The binder covers a mixed surface on YbeY, an endoribonuclease from Gammaproteobacteria. Exposed strands offer serines and charged side chains, while the neighboring helices and loops supply aromatic rings and aliphatic patches. The binder itself is a helical miniprotein of 68 residues.

Target sequence: MNSIEAPSLKSAARKLLNSMNVTVEISNDCDYHWVPEEDVCASWIKSAMDLVDTQRICSISLRFVDEAEAESLSSQFRGQAHAANVLSFPVELPAAVTENLQAEPLGDVVICPAILEREAGEQGKTHQAHCAHLLIHGVLHLLGYQHDDNGRAEAMERLEINALESLGFPNPYLVG

Starting binder: METAEELIEQSERAIAELEERLGGSPMPIAIKVLKQLIEALRGGDSPEVIALLKAIRDWLAEKVEEFR

Modelled complex:
Amino acid sequence: MNSIEAPSLKSAARKLLNSMNVTVEISNDCDYHWVPEEDVCASWIKSAMDLVDTQRICSISLRFVDEAEAESLSSQFRGQAHAANVLSFPVELPAAVTENLQAEPLGDVVICPAILEREAGEQGKTHQAHCAHLLIHGVLHLLGYQHDDNGRAEAMERLEINALESLGFPNPYLVG
Amino acid sequence: METAEELIEQSERAIAELEERLGGSPMPIAIKVLKQLIEALRGGDSPEVIALLKAIRDWLAEKVEEFR
């Protein structure tokens, strides 16, 4: 019944396409059929961007990778032995370069659907709700938000909760 | 004096090194955008073009060093 609410709002998706300040390029290197389409991902990203900067014209690369590649990226670029569910690689090009671009490339978000699926099952979440949370989390990291101390963690989580709520998804941080 | 051609060659080598060493860059959107910008600047030699090519080359050199 309520799966309609998650991709939501056909009118919101149309508005996003007609007035897009956010472009997303998706690469799917794995065989997960539930991975959302580009317009859905763009609408989820826009919900977070609207809370931070509604006028920003930006582009984001979103990669869905298998667990072996997620593990390789975690090891090589984070020094961690275990695959992460989401990794963010911000791009900080000089202003001289970005001034010559129509849309600012914010960076790359990498999500591992195998890990996402396991976590969603363990936490009683739909794949869409958990994916939206991981994607928004990754985008906020591209924008410079961090959760390395209590104040920053609260600010970042508040943005995540608000963006997800506007999309009709539950608060992912409720203690159960 | 660094020429536009020299700056482009250095940038293209850095891109190739990033792509080869990493099995695909962790920053494919930046690489794609910089490749497109380099192509748009190819053949130009105004001071503005040179300055932009230097900024590109310097950023790429920094990333090669960061990911050594």

At the start, a binder loop places Pro26 against the target's Phe77 and Phe89. The second helix sets Ile29 on the strands and pairs Lys32 with target Glu25, and the third lays Trp59 against target Leu93 and Pro94. Each variant is made from, and compared with, the best design so far, called the working design. All structures are modeled, and the effects on binding are estimates that no experiment has checked.

The first variant, P28T, outperforms the starting binder in silico. At the beginning of the second helix, proline simply rests against target Asp108. Threonine hydrogen-bonds to that residue through both backbone and side chain, and touches target Ser61, while binder Ser25 gains a hydrogen bond to target Arg63. Proline lacks a backbone NH, so supplying donors beside a carboxylate plausibly helps. The edit is kept.

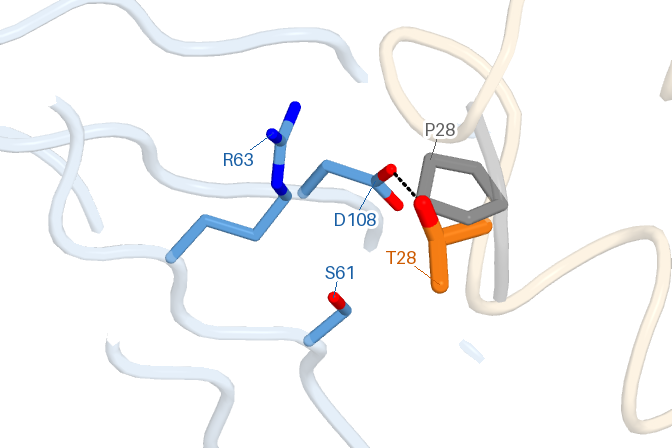
P28T beside target Ser61, Arg63 and Asp108, with the old side chain gray, the new one orange and target residues blue. These views use one predicted model apiece and draw its polar contacts as dashes; the text follows the consensus of the predictions, so the two can differ.

S25P, in the preceding loop, is predicted to strengthen binding. The hydrogen bond to target Arg63 gives way to packing against Phe77 and Phe89, and binder Pro26 trades target Phe77 for Leu73 and Asp108. A nonpolar ring probably suits this aromatic patch, and it may also steady the loop. Pro25 joins the working design.

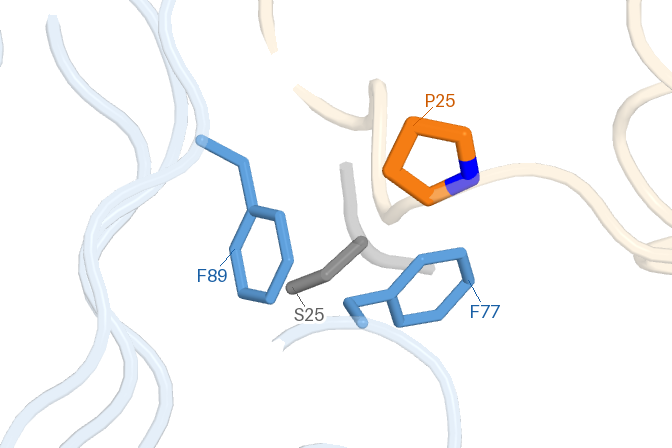
S25P with target Phe77 and Phe89, the old binder superimposed on the new pose.

With T28S, the variant underperforms in silico. Serine preserves both hydrogen bonds to target Asp108 but, lacking the methyl group, loses contact with Ser61 and makes no new one. That uncompensated loss may be responsible, though the binder's loop contacts also shift. Threonine stays.

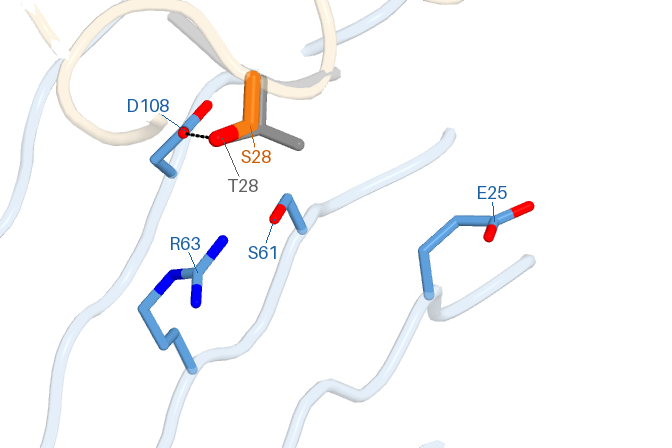
T28S among target Glu25, Ser61, Arg63 and Asp108.

M27L/V33S/I56M outperforms the working design in silico. In the loop, Leu27 makes a backbone hydrogen bond to target Asp108, which methionine only grazed. Ser33 in the second helix retains valine's contacts with target Leu101 and Pro105, and position 56 in the third still hardly reaches target Val97. The added bond is a possible cause, but no edit can be credited alone. All three carry forward.

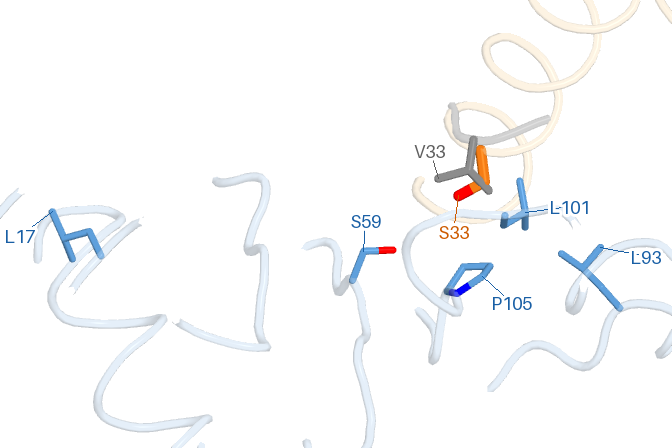
V33S with target residues including Leu93, Leu101 and Pro105.

Next comes T28E/I31L/L52V, which is predicted to strengthen binding. Glu28 keeps the backbone bond to target Asp108 and exchanges the side-chain one for a hydrogen bond to Ser61 and a salt bridge with Arg63. Binder position 31 has no stable target contact before or after, and Val52 largely gives up leucine's packing on target Val97 and Asn100. The acid looks well matched to its polar neighbors, although its share of the gain is not isolated. This becomes the working design.

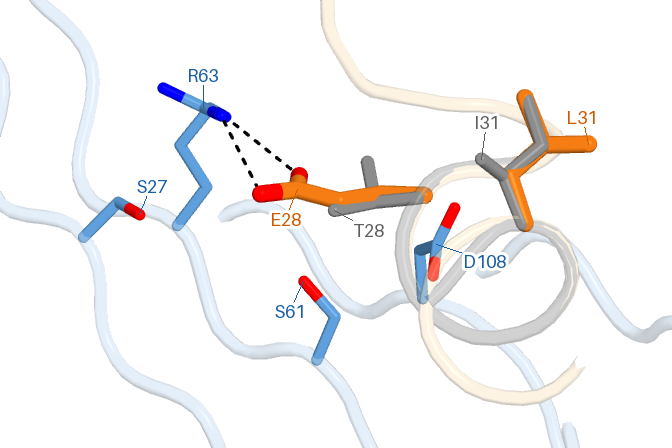
T28E and I31L, shown with target Ser27, Ser61, Arg63 and Asp108.

L27P/I29V/L37I underperforms by a wide margin in silico. Pro27 adds packing, but both it and Val29 lack the earlier backbone bonds to target Asp108. The shorter valine also loses target Glu25, Ile60 and Ser61, while Ile37, farther along the helix, swaps target Asn100 for Val97. Disrupted backbone bonding and poorer coverage of the strands are likely costs, and the edits are dropped.

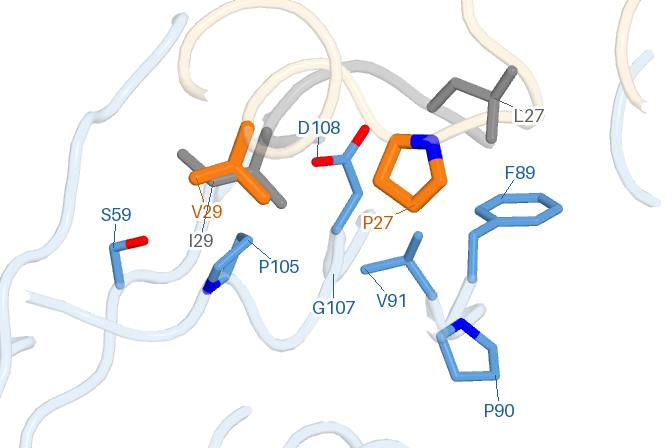
L27P and I29V near target Ser59, Phe89, Val91, Pro105 and Asp108.

E28D leaves predicted binding about the same. Despite being one carbon shorter, aspartate reproduces glutamate's contacts with target Ser61, Arg63 and Asp108, suggesting some latitude in reach. The working design retains Glu28.

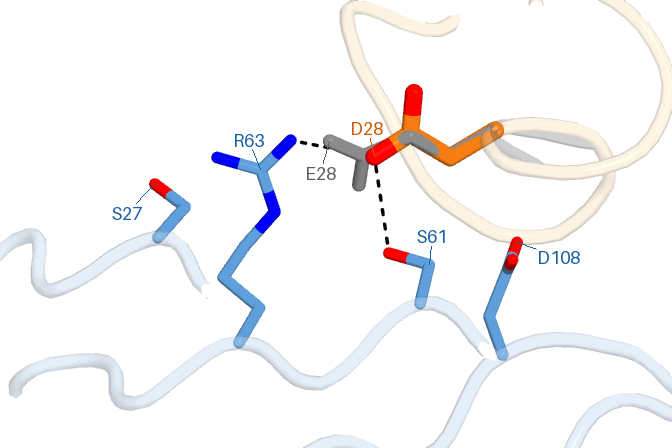
E28D beside target Ser27, Ser61, Arg63 and Asp108.

L34P is predicted to weaken binding sharply. Leucine lies against target Leu93, whereas proline makes no lasting contact. Beyond removing hydrophobic packing, a proline within the second helix probably disturbs its backbone. Leu34 remains.

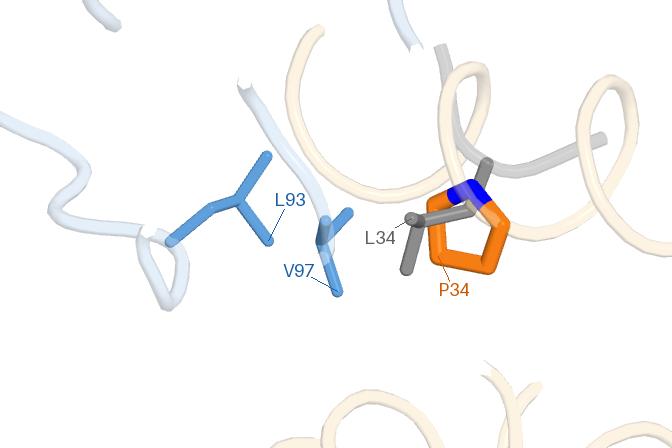
L34P with target Leu93 and Val97.

In silico, I29Y/V52L/F67N greatly underperforms the working design. Tyr29 loses target Ile60, Pro105 and Gly107 along with the backbone bond to Asp108. Binder Leu27 loses its own Asp108 bond, and Glu28 leaves target Ser61, as though the bulky ring displaces the segment. In the third helix, Leu52 regains its packing, but Asn67 gives up phenylalanine's contact with target Phe77. None of these edits is kept.

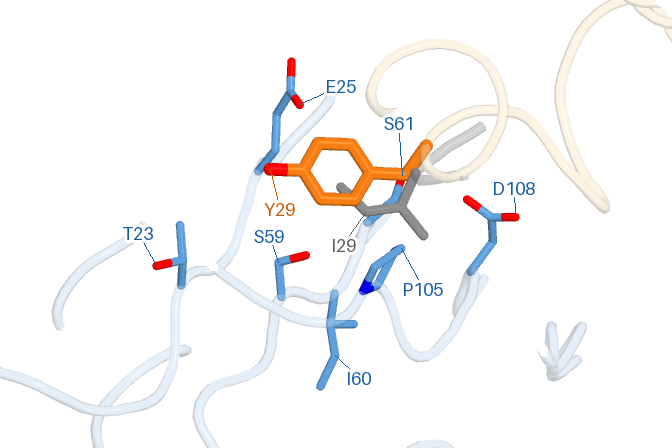
I29Y among target residues including Glu25, Ser59, Ile60, Ser61 and Asp108.

The combination P25L/E28N/M56F is predicted to weaken binding. Leu25 touches target Arg63 in place of Phe89, Asn28 keeps its hydrogen bonds but forfeits the salt bridge, and Phe56 settles against target Val97. Losing the loop's proline may matter, though the three effects cannot be separated. The working design is unchanged.

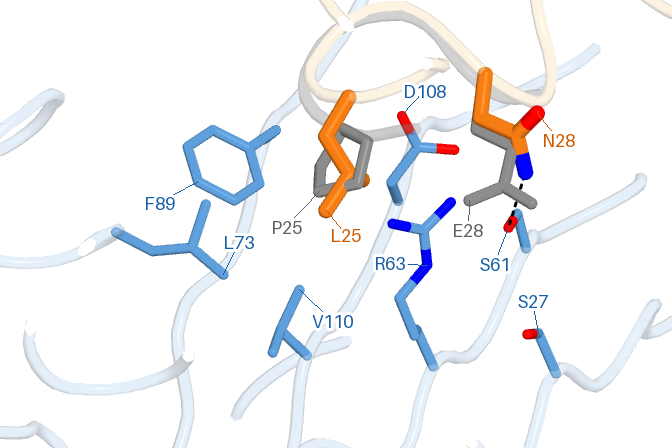
P25L and E28N with target Ser61, Arg63, Leu73, Phe89, Asp108 and Val110.

For E28H, the prediction is essentially level. Histidine keeps the backbone bond to target Asp108, lets go of Ser61 and Arg63, and hydrogen-bonds to target Glu25 instead. One polar partner on the strands can apparently substitute for others. Glu28 stays in place.

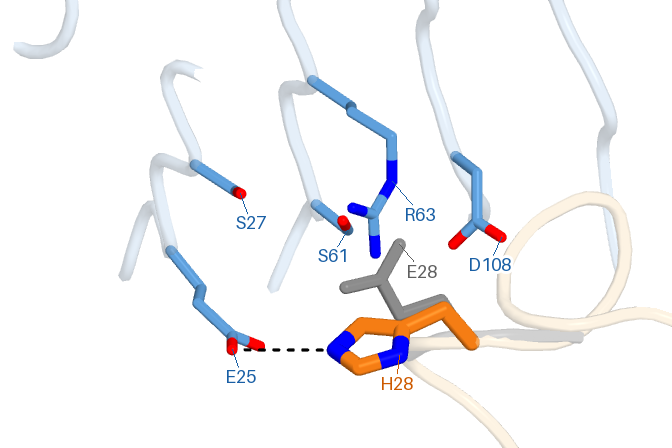
E28H amid target Glu25, Ser27, Ser61, Arg63 and Asp108.

I29L/L37R/V52A underperforms in silico. Leu29 holds the backbone bond to target Asp108 but exchanges Glu25 and Ser59 for Val91, and binder Glu28 loses target Ser61. Arg37 hydrogen-bonds to the backbone of target Val97 while leaving Asn100, and binder Ala52 remains peripheral. Leucine's different branching may fit the strands less well, although the other edits could contribute. The variant is set aside.

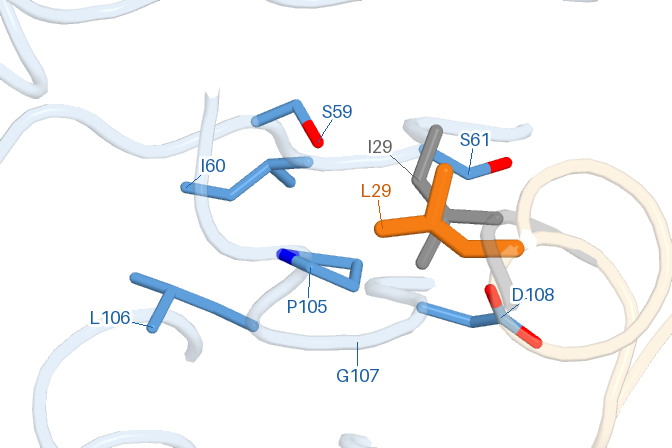
I29L with target residues including Ser59, Ile60, Ser61, Pro105 and Asp108.

G23Q makes little difference to predicted binding. This loop glycine only brushes target Arg63, and glutamine finds no consistent partner, as might be expected at the rim of an interface. The edit is not adopted.

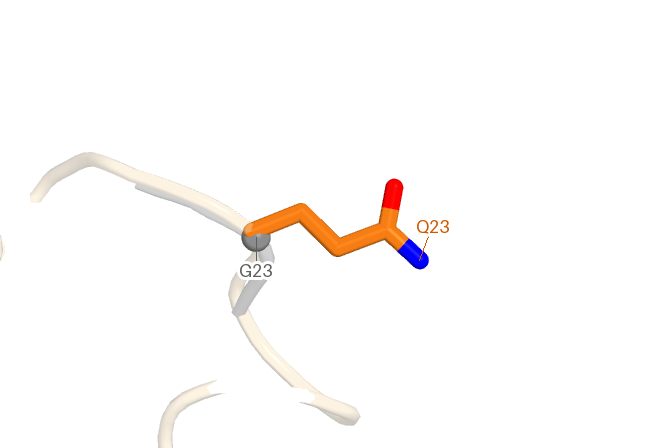
G23Q, with no target residue near enough to be drawn.

I29F/M56I/W59F is predicted to weaken binding substantially. Like tyrosine, Phe29 loses target Pro105 and Gly107, and the backbone bonds from binder positions 27 and 29 to target Asp108 disappear. Ile56 gains packing on target Val97. Phe59 preserves tryptophan's nonpolar contacts but has no ring NH to bond with the backbone of target Glu92. The recurring pattern suggests that an aromatic ring fits position 29 poorly, without proving it the sole cause. All three edits are discarded.

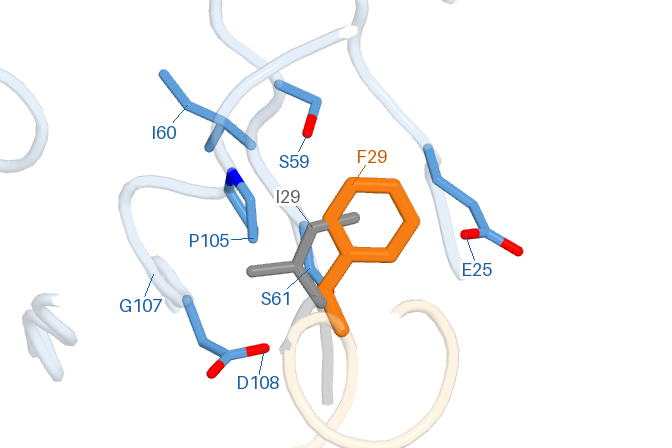
I29F near target Glu25, Ser59, Ile60, Ser61, Pro105, Gly107 and Asp108.

E28Q roughly matches the working design in silico. Glutamine maintains the bonds to target Ser61 and Asp108 without the Arg63 salt bridge, which implies that the charge is dispensable. Glu28 is retained.

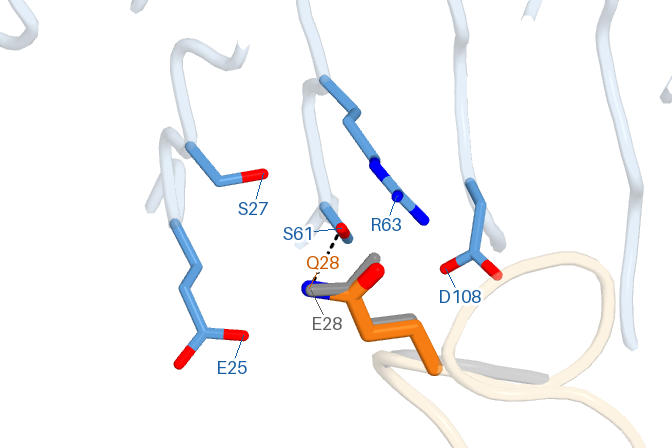
E28Q alongside target Glu25, Ser27, Ser61, Arg63 and Asp108.

The best design overall comes from the fifth variant. It carries S25P/M27L/P28E/I31L/V33S/L52V/I56M relative to the start, far outperforms that binder in silico, and has a confidently modeled interface.

Final binder: METAEELIEQSERAIAELEERLGGPPLEIALKSLKQLIEALRGGDSPEVIAVLKAMRDWLAEKVEEFR

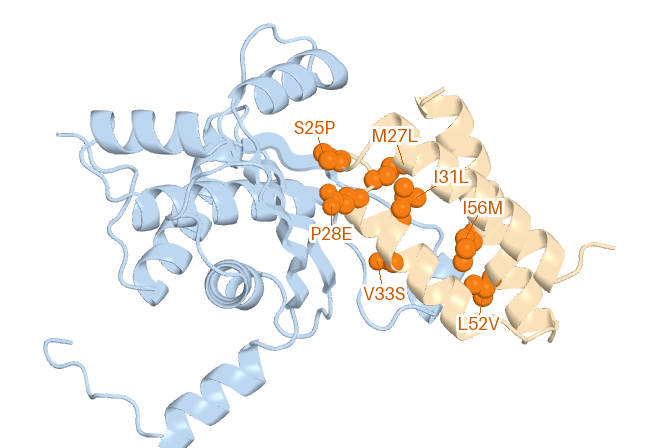
The final complex, with the target pale blue, the binder pale orange and side chains that differ from the start as orange spheres.

Against this surface, the predictions favor a binder whose backbone at positions 27 to 29 hydrogen-bonds to target Asp108. Position 28 suits a polar side chain that reaches the strands, with glutamate, aspartate, glutamine and histidine about equal. Isoleucine is the best-supported choice at 29, since every variant replacing it underperforms, although each also carries other edits.

Around that center, the models favor prolines at binder positions 25 and 26 on the patch around target Phe77 and Phe89, and hydrophobic Leu34 and Trp59 against target Leu93. Binder Lys32 retains its salt bridge to target Glu25, while positions 23, 31, 52 and 56 offer little direct contact. The predictions argue against proline at 34 and serine at 28 and, less directly, against proline at 27 or an aromatic ring at 29, where backbone bonds to the target are lost.